Antibody replacements against a Rhodococcus helix-turn-helix protein

A proline at the end of a short loop, followed closely by two acidic residues on a helix, marked the site on this helix-turn-helix domain-containing protein from Rhodococcus. The binder was an antibody Fv with a heavy chain (HC) and a light chain (LC), each numbered sequentially. All structures and outcomes here are computed predictions, untested by experiment.

Target: MSTSNQTELNPVNVALGKSAQSAIALTSIPFDEICAAVNLSTEAMHRRLSGRIPFLCVEVVQLANFLNMPVSDLLADSFDAAVTS

Starting Fv: VH: EVQLQESGPSLVKPSQTLSLTCSVTGDSVTKLYLSWIRKFPGNKLEYMGYINPSGTTNYHPSLKSRISITRDTSKNQHYLQLSSVTTEDTATYYCANFAGEYWGEGTLVTVSA VL: DIVLTQSPATLSVTPGDSVSLSCRASQSVLFHLHWYQQKSHESPRLLIKYASYRASGIPSRFSGSGSGTDFTLSINSVETEDFGMYFCQQTLSFPYTFGGGTKLEIK

Computed backbone of the complex, before any changes:
């Protein structure tokens, strides 16, 4: 489904965005360096962090690799949100 | 536990170069985002710049022509050099990691003729 | 440069009071706002990172809230060791900037 300007947020995308925000908050890395590693502008990254736009699979992998953490740790709450819904 | 300690002269004459050392223990300078921050008289804080784990730097635009942040990985130290100082550079200088979790004790540098 | 305006400049309270300190940004910093405490003759101490995450070792009486341009540091039941200066900092856009500070003092 094509995303409108006033989209209701998908809970799976919101859960992934919250997991990514928490992972970023635990780091000691400047935000603009994180965004550059994933090839996103700061605005584009924030749209993903809020759950307005889903992360691409490659972006999740790049983020996890740059943050030196398993992809599964980023996705855990998204899997839980998908399963329990 | 990461610990940071500044060292260097407390008095510098105008037009000279201010040079400070930050000694790092508890982790390698190659794993940290290390910054210099200064506090002016009157409690104004200024973020001067940082050096990332790969050795790439990012400097406050107003200081870019005068500042150099470098490191020595064998000594586990990073350094601030600020050239052409004036009395307006009088401040307490701190080294810290980017996230602000670890700070040195700070060192007051006075620029005076 | 993003200007952070802290209010009030001075806040006089009795230990046991609950207080809120304000930081307002000249443009949105989203959630990239951090709070520091600095007592006389000490280095700054990180309290809250990314608007709402308490730093390691910070008592639960400290909490942060807000996003965008308006941020609040709350101290529930102020203790005597809490008196000192409080600064906000943004790290969304370089140069990173600090607020002018709020002095928390005993009434």
């Amino acid at each position: 489904m094509s995303t409108s300007n006033q989209t209701e947020l998908n809970p799976v995308n919101v859960a992934l965005g919250k997991s990514a925000q928490s992972a970023i908050a635990l780091t000691s890395i400047p935000f603009d360096e994180i965004c550059a590693a994933v090839n996103l502008s700061t605005e584009a990254m924030h749209r993903r962090l809020s759950g307005r736009i889903p992360f691409l699979c490659v972006e999740v992998v790049q983020l996890a690799n740059f943050l030196n953490m398993p992809v599964s740790d980023l996705l855990a709450d998204s899997f839980d949100a998908a399963v329990t819904s | 536990e990461v610990q940071l300690q500044e060292s260097g002269p407390s008095l510098v004459k105008p037009s000279q170069t201010l040079s400070l050392t930050c000694s790092v223990t508890g982790d390698s300078v190659t794993k940290l985002y290390l910054s210099w921050i200064r506090k002016f008289p009157g409690n104004k804080l200024e973020y001067m710049g940082y050096i990332n784990p790969s050795g790439t730097t990012n400097y406050h635009p107003s200081l870019k022509s005068r500042i150099s942040i470098t490191r020595d990985t064998s000594k586990n130290q990073h350094y601030l050099q600020l050239s052409s100082v004036t009395t307006e550079d009088t401040a307490t200088y701190y080294c810290a990691n980017f996230a602000g979790e670890y700070w040195g004790e700070g060192t007051l540098v006075t620029v005076s003729a | 440069d993003i200007v952070l305006t802290q209010s009030p400049a001075t806040l006089s309270v009795t230990p046991g009071d609950s207080v809120s300190l304000s930081c307002r940004a000249s443009q949105s910093v989203l959630f990239h706002l951090h709070w520091y405490q600095q007592k006389s003759h000490e280095s700054p101490r990180l309290l809250i990172k990314y608007a709402s995450y308490r730093a390691s070792g910070i008592p639960s009486r400290f909490s942060g809230s807000g996003s965008g341009t308006d941020f609040t540091l709350s101290i529930n039941s102020v203790e005597t060791e809490d008196f000192g200066m409080y600064f906000c900092q943004q790290t969304l856009s370089f140069p990173y900037t600090f607020g002018g500070g709020t002095k928390l003092e005993i009434k």

The HC initially covered the target loop S28, I29 and P30 and the helical E33 beyond it. The LC lay against target helix residues including A25, F31 and H46. Each step was made on the best design so far, the incumbent, and compared with it.

Step 1. HC N52D was predicted to diminish binding. The asparagine in CDR-H2 had only grazed target E33, whereas the aspartate packed against it, bringing two negative charges together. As the two side chains are nearly the same shape, repulsion was the likely cause, and the asparagine stayed.

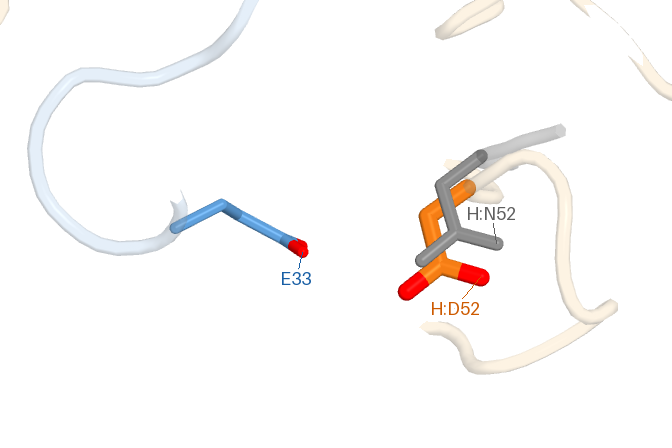
HC N52D beside target E33, with the old side chain in gray, the new one in orange and the target in blue. Only one of the repeated predictions is pictured each time, with dashes for its possible hydrogen bonds; the text follows the consensus of the predictions, so the two can differ.

Step 2. HC Y33R/F98L scored far below the incumbent. Y33 in CDR-H1 and F98 in CDR-H3 had both rested on target I29 and P30, and Y33 had also packed against and hydrogen-bonded to E33. The variant could not be placed reliably on the target. Aromatic faces stack well on proline, so removing both rings may have undone the fit, though neither replacement could be blamed alone.

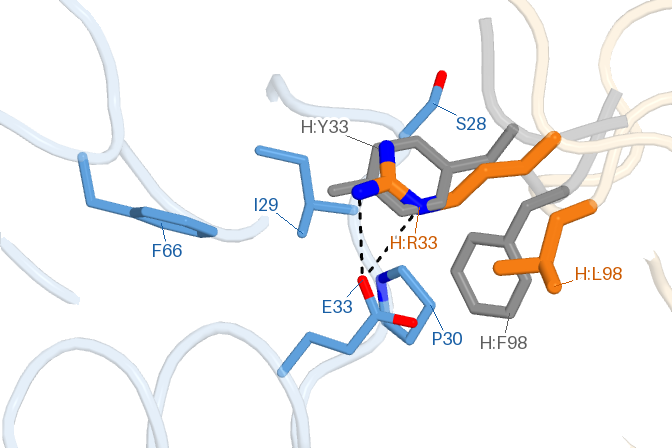
HC Y33R/F98L with target I29, P30 and E33.

Step 3. HC Y33L/E101R was predicted to diminish binding sharply. Y33 had spanned target I29, P30 and E33, while E101 in CDR-H3 had hydrogen-bonded to target S28. Leucine lacks the tyrosine's ring and hydroxyl, and arginine reverses the glutamate's charge. With no dependable model of the complex, the new contacts were unknown, and the pair was dropped.

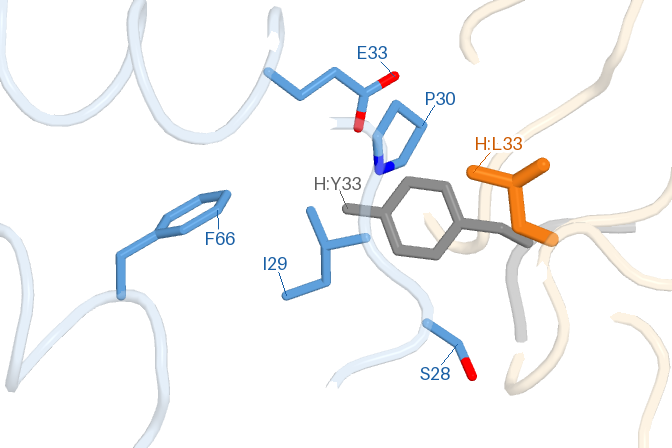
HC Y33L with target S28, I29, P30 and E33.

Step 4. On its own, HC Y33S scored below the incumbent. Serine still touched target P30 but lost I29 and E33. Nearby, HC Y50 left target P30 and E33 and hydrogen-bonded to D32 instead. A hydroxyl on so short a side chain was apparently no substitute for tyrosine, whose ring may also have steadied its neighbour.

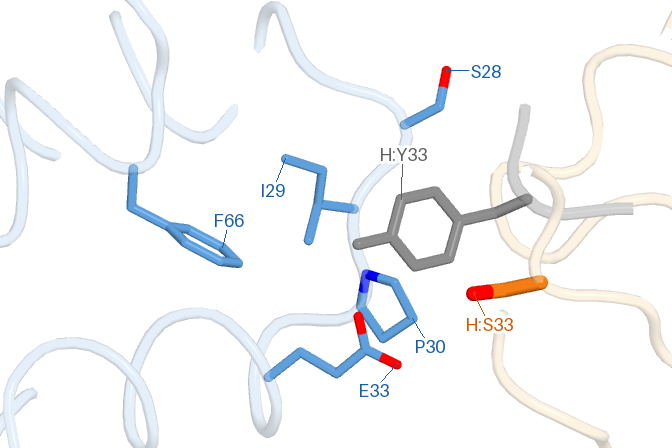
HC Y33S with target I29, P30 and E33.

Step 5. Combining HC Y33I with LC L30V diminished predicted binding. Of the tyrosine's three target partners, isoleucine retained only P30. In CDR-L1, valine packed against target H46 as leucine had. The lost contacts pointed to the HC replacement, suggesting that hydrophobicity without reach was insufficient, although the smaller valine could have contributed.

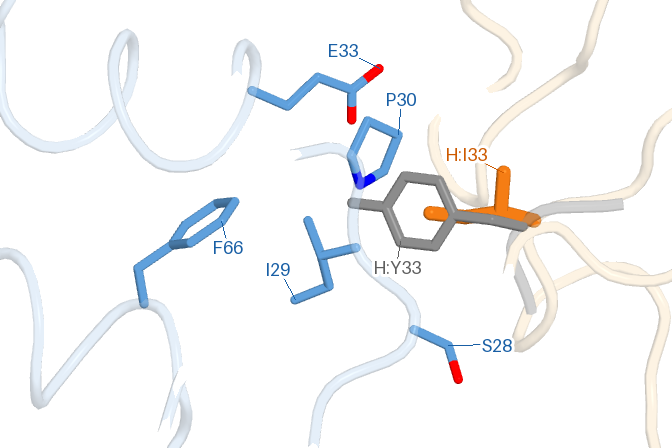
HC Y33I with target I29, P30 and E33.

Step 6. HC N58K with LC F94M was predicted to boost binding, and this design became the incumbent. The CDR-H2 asparagine had scarcely reached target D32, but the longer, positively charged lysine formed a salt bridge with it. Neither phenylalanine nor methionine at LC 94, in CDR-L3, made lasting contact with the target. The salt bridge was the more plausible source of the gain, though it was not tested separately.

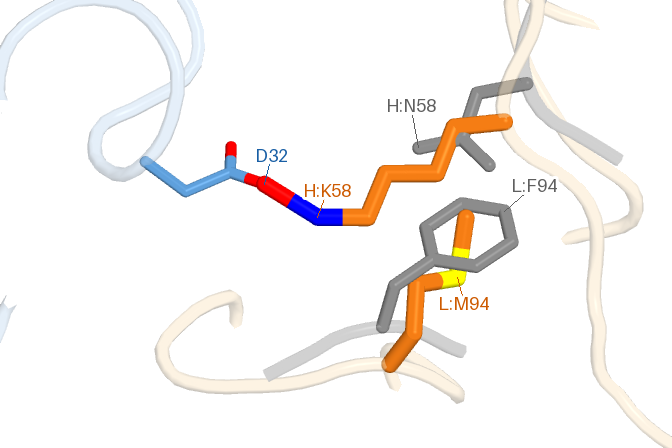
HC N58K and LC F94M, shown with target D32.

Step 7. HC Y33L/F98N fell far below the new incumbent in score. Both rings had covered target I29 and P30, and their replacement by a shorter aliphatic side chain and a small polar one left the binding position uncertain. As in step 2, this nonpolar patch seemed to need broad cover, and both aromatics were retained.

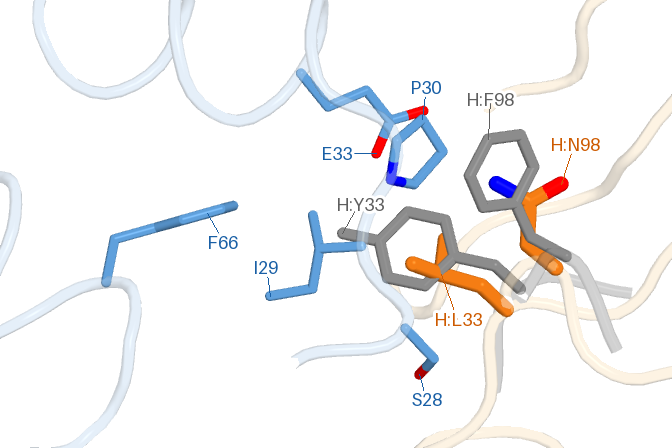
HC Y33L/F98N with target I29, P30 and E33.

Step 8. LC L30Y scored above the incumbent and was carried forward. Tyrosine packed on target H46, as leucine had, while the framework residue LC K49 lost its packing on target A25. A flat ring may suit the histidine's imidazole better than a branched chain does, but no new contact appeared to explain the gain.

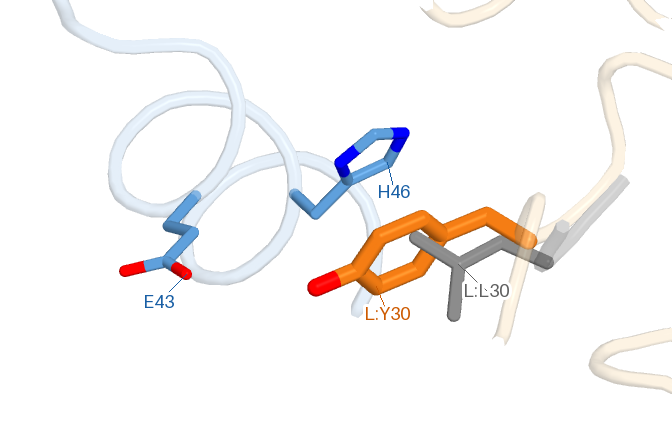
LC L30Y with target E43 and H46.

Step 9. Predicted binding was diminished by HC Y33S with LC Y53F. Serine only brushed target S28 and P30, giving up the tyrosine's hold on I29 and E33. HC Y50 stopped packing on target E33, and HC N52 began to. In CDR-L2, phenylalanine kept target A25 but exchanged a hydrogen bond to S22 for simple packing. Y33S had already been unfavourable alone, so it may have accounted for the decline.

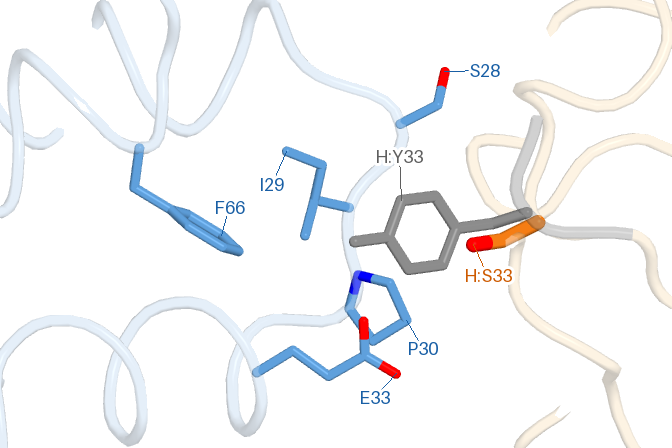
HC Y33S with target S28, I29, P30 and E33.

Step 10. HC Y33D/N97I scored below the incumbent. Aspartate kept only the packing on target P30 and put a negative charge near E33, where tyrosine had made a hydrogen bond. HC 97, in CDR-H3, hardly met target S28 with either side chain. HC N52 and F98 picked up contacts with target E33 and S28 respectively, while HC A99 lost target S28 and LC F31 lost target H46. Lost cover and charge repulsion probably both mattered.

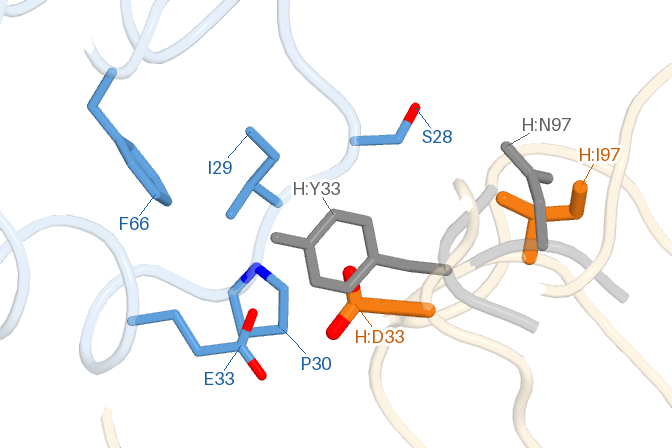
HC Y33D/N97I with target S28, I29, P30 and E33.

Step 11. HC Y33A with LC Y30R brought a large drop in predicted binding. The arginine looked well placed, keeping the packing on target H46 and adding a hydrogen bond to it and a salt bridge to E43. Alanine, however, reached only target P30. HC F98 lost target I29, and HC Y50 moved from target E33 to D32, while HC N52 packed on E33. Any benefit from the arginine was seemingly outweighed by this disruption, leaving its own value unresolved.

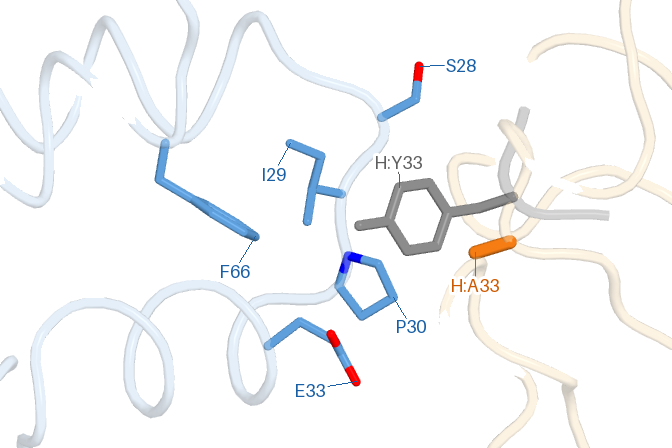
HC Y33A with target I29, P30 and E33.

Step 12. HC Y50H scored about level with the incumbent, which stayed in place. The CDR-H2 tyrosine had packed on target P30 and E33 and hydrogen-bonded to E33, whereas histidine only skimmed P30. HC Y33 also lost its hydrogen bond to target E33, and LC F31 its contact with target H46. These losses did not explain the unchanged outcome, but they suggested that the tyrosine hydrogen bonds mattered less than the cover over I29 and P30.

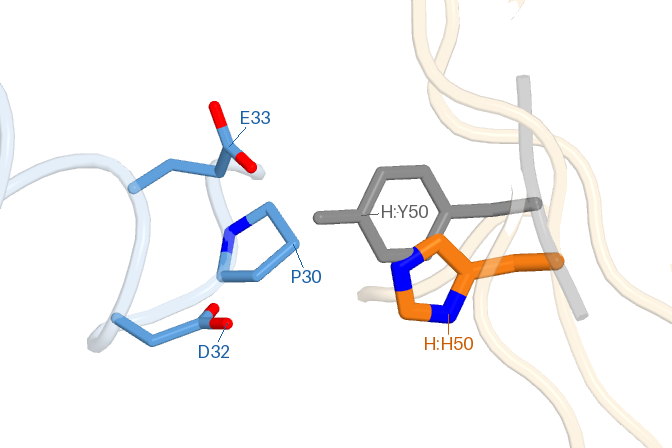
HC Y50H with target P30, D32 and E33.

Step 13. HC A99L together with LC Y53G boosted predicted binding, and both replacements entered the incumbent. Leucine in CDR-H3 packed on target S28, as alanine had, and HC F98 now reached S28 too. Glycine gave up the tyrosine's hydrogen bond to target S22 and its packing on A25, and LC F31 lost target H46. Fuller packing around S28 may have outweighed those losses, or removing the tyrosine may have let the Fv settle differently.

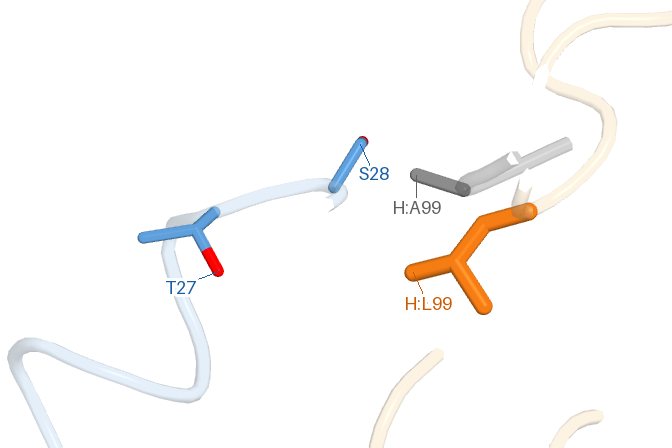
HC A99L with target T27 and S28.

Step 14. HC Y33R/Y50R scored far below the incumbent. Both arginines touched target P30 and formed salt bridges, R33 with target E33 and R50 with D32. Yet the tyrosines' hydrogen bonds to E33 went, as did the one HC N52 had been making. HC 33 lost target I29 and HC F98 lost S28, while LC K49 and Y50 found the target backbone at L26 and I29 respectively. Complementary charge apparently could not replace the fit of the rings.

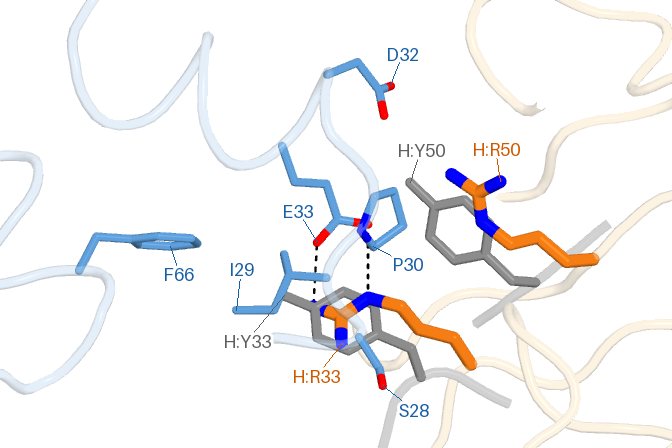
HC Y33R/Y50R with target I29, P30, D32 and E33.

Step 15. HC N52Y was predicted to diminish binding greatly and was not kept. Asparagine had hydrogen-bonded to target E33, whereas tyrosine packed on it and bonded to D32. HC Y50 lost target E33 and HC F98 lost S28, while LC K49 gained backbone hydrogen bonds to target L26 and T27. The bulky ring probably crowded its neighbours and shifted the Fv. Together with step 1, this suggested a position suited to a small, neutral side chain.

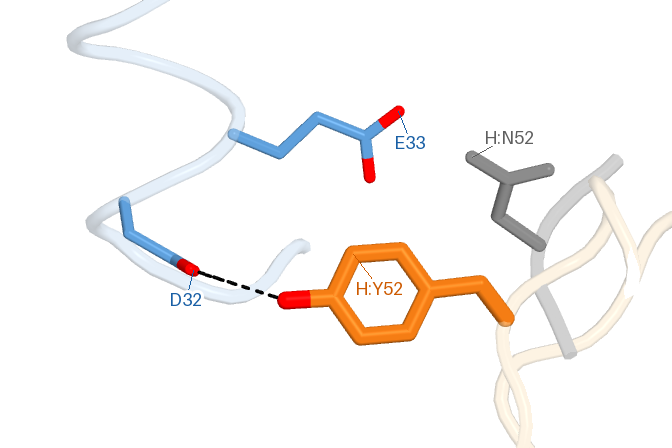
HC N52Y with target D32 and E33.

The best design overall came from step 13 and carried HC N58K/A99L and LC L30Y/Y53G/F94M. It scored far above the starting Fv, with a confidently modelled interface.

Final Fv: VH: EVQLQESGPSLVKPSQTLSLTCSVTGDSVTKLYLSWIRKFPGNKLEYMGYINPSGTTKYHPSLKSRISITRDTSKNQHYLQLSSVTTEDTATYYCANFLGEYWGEGTLVTVSA VL: DIVLTQSPATLSVTPGDSVSLSCRASQSVYFHLHWYQQKSHESPRLLIKYASGRASGIPSRFSGSGSGTDFTLSINSVETEDFGMYFCQQTLSMPYTFGGGTKLEIK

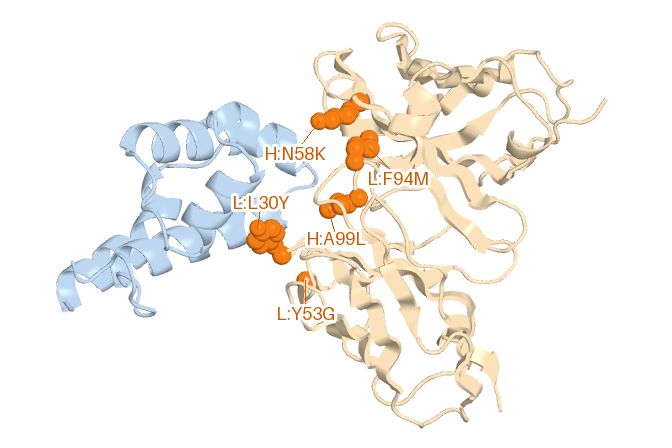
The final complex, with the target in pale blue, the binder in pale orange and side chains differing from the start as orange spheres.

The predictions favoured, above all, aromatic cover over target I29 and P30, supplied by HC Y33 and F98. Every design that replaced Y33 scored lower, though only serine was tried alone and F98 was changed only alongside it. At the acidic edge, they favoured a small neutral hydrogen-bonding residue at HC 52 for target E33 and a lysine at HC 58 for D32, with either tyrosine or histidine at HC 50. Around target S28, the preferred design had leucine at HC 99 and kept the hydrogen bond from HC E101.

On the LC, the predictions favoured tyrosine at position 30 against target H46. LC F31 remained on target Q21 and L49, LC H32 on target F31 and H46, and LC Y50 on target A25, all three untested, while LC 53 could do without a side chain. The changes to avoid, on this computed evidence, were negative charge beside target E33, bulk at HC 52, and trading the rings over the proline for shorter side chains or salt bridges.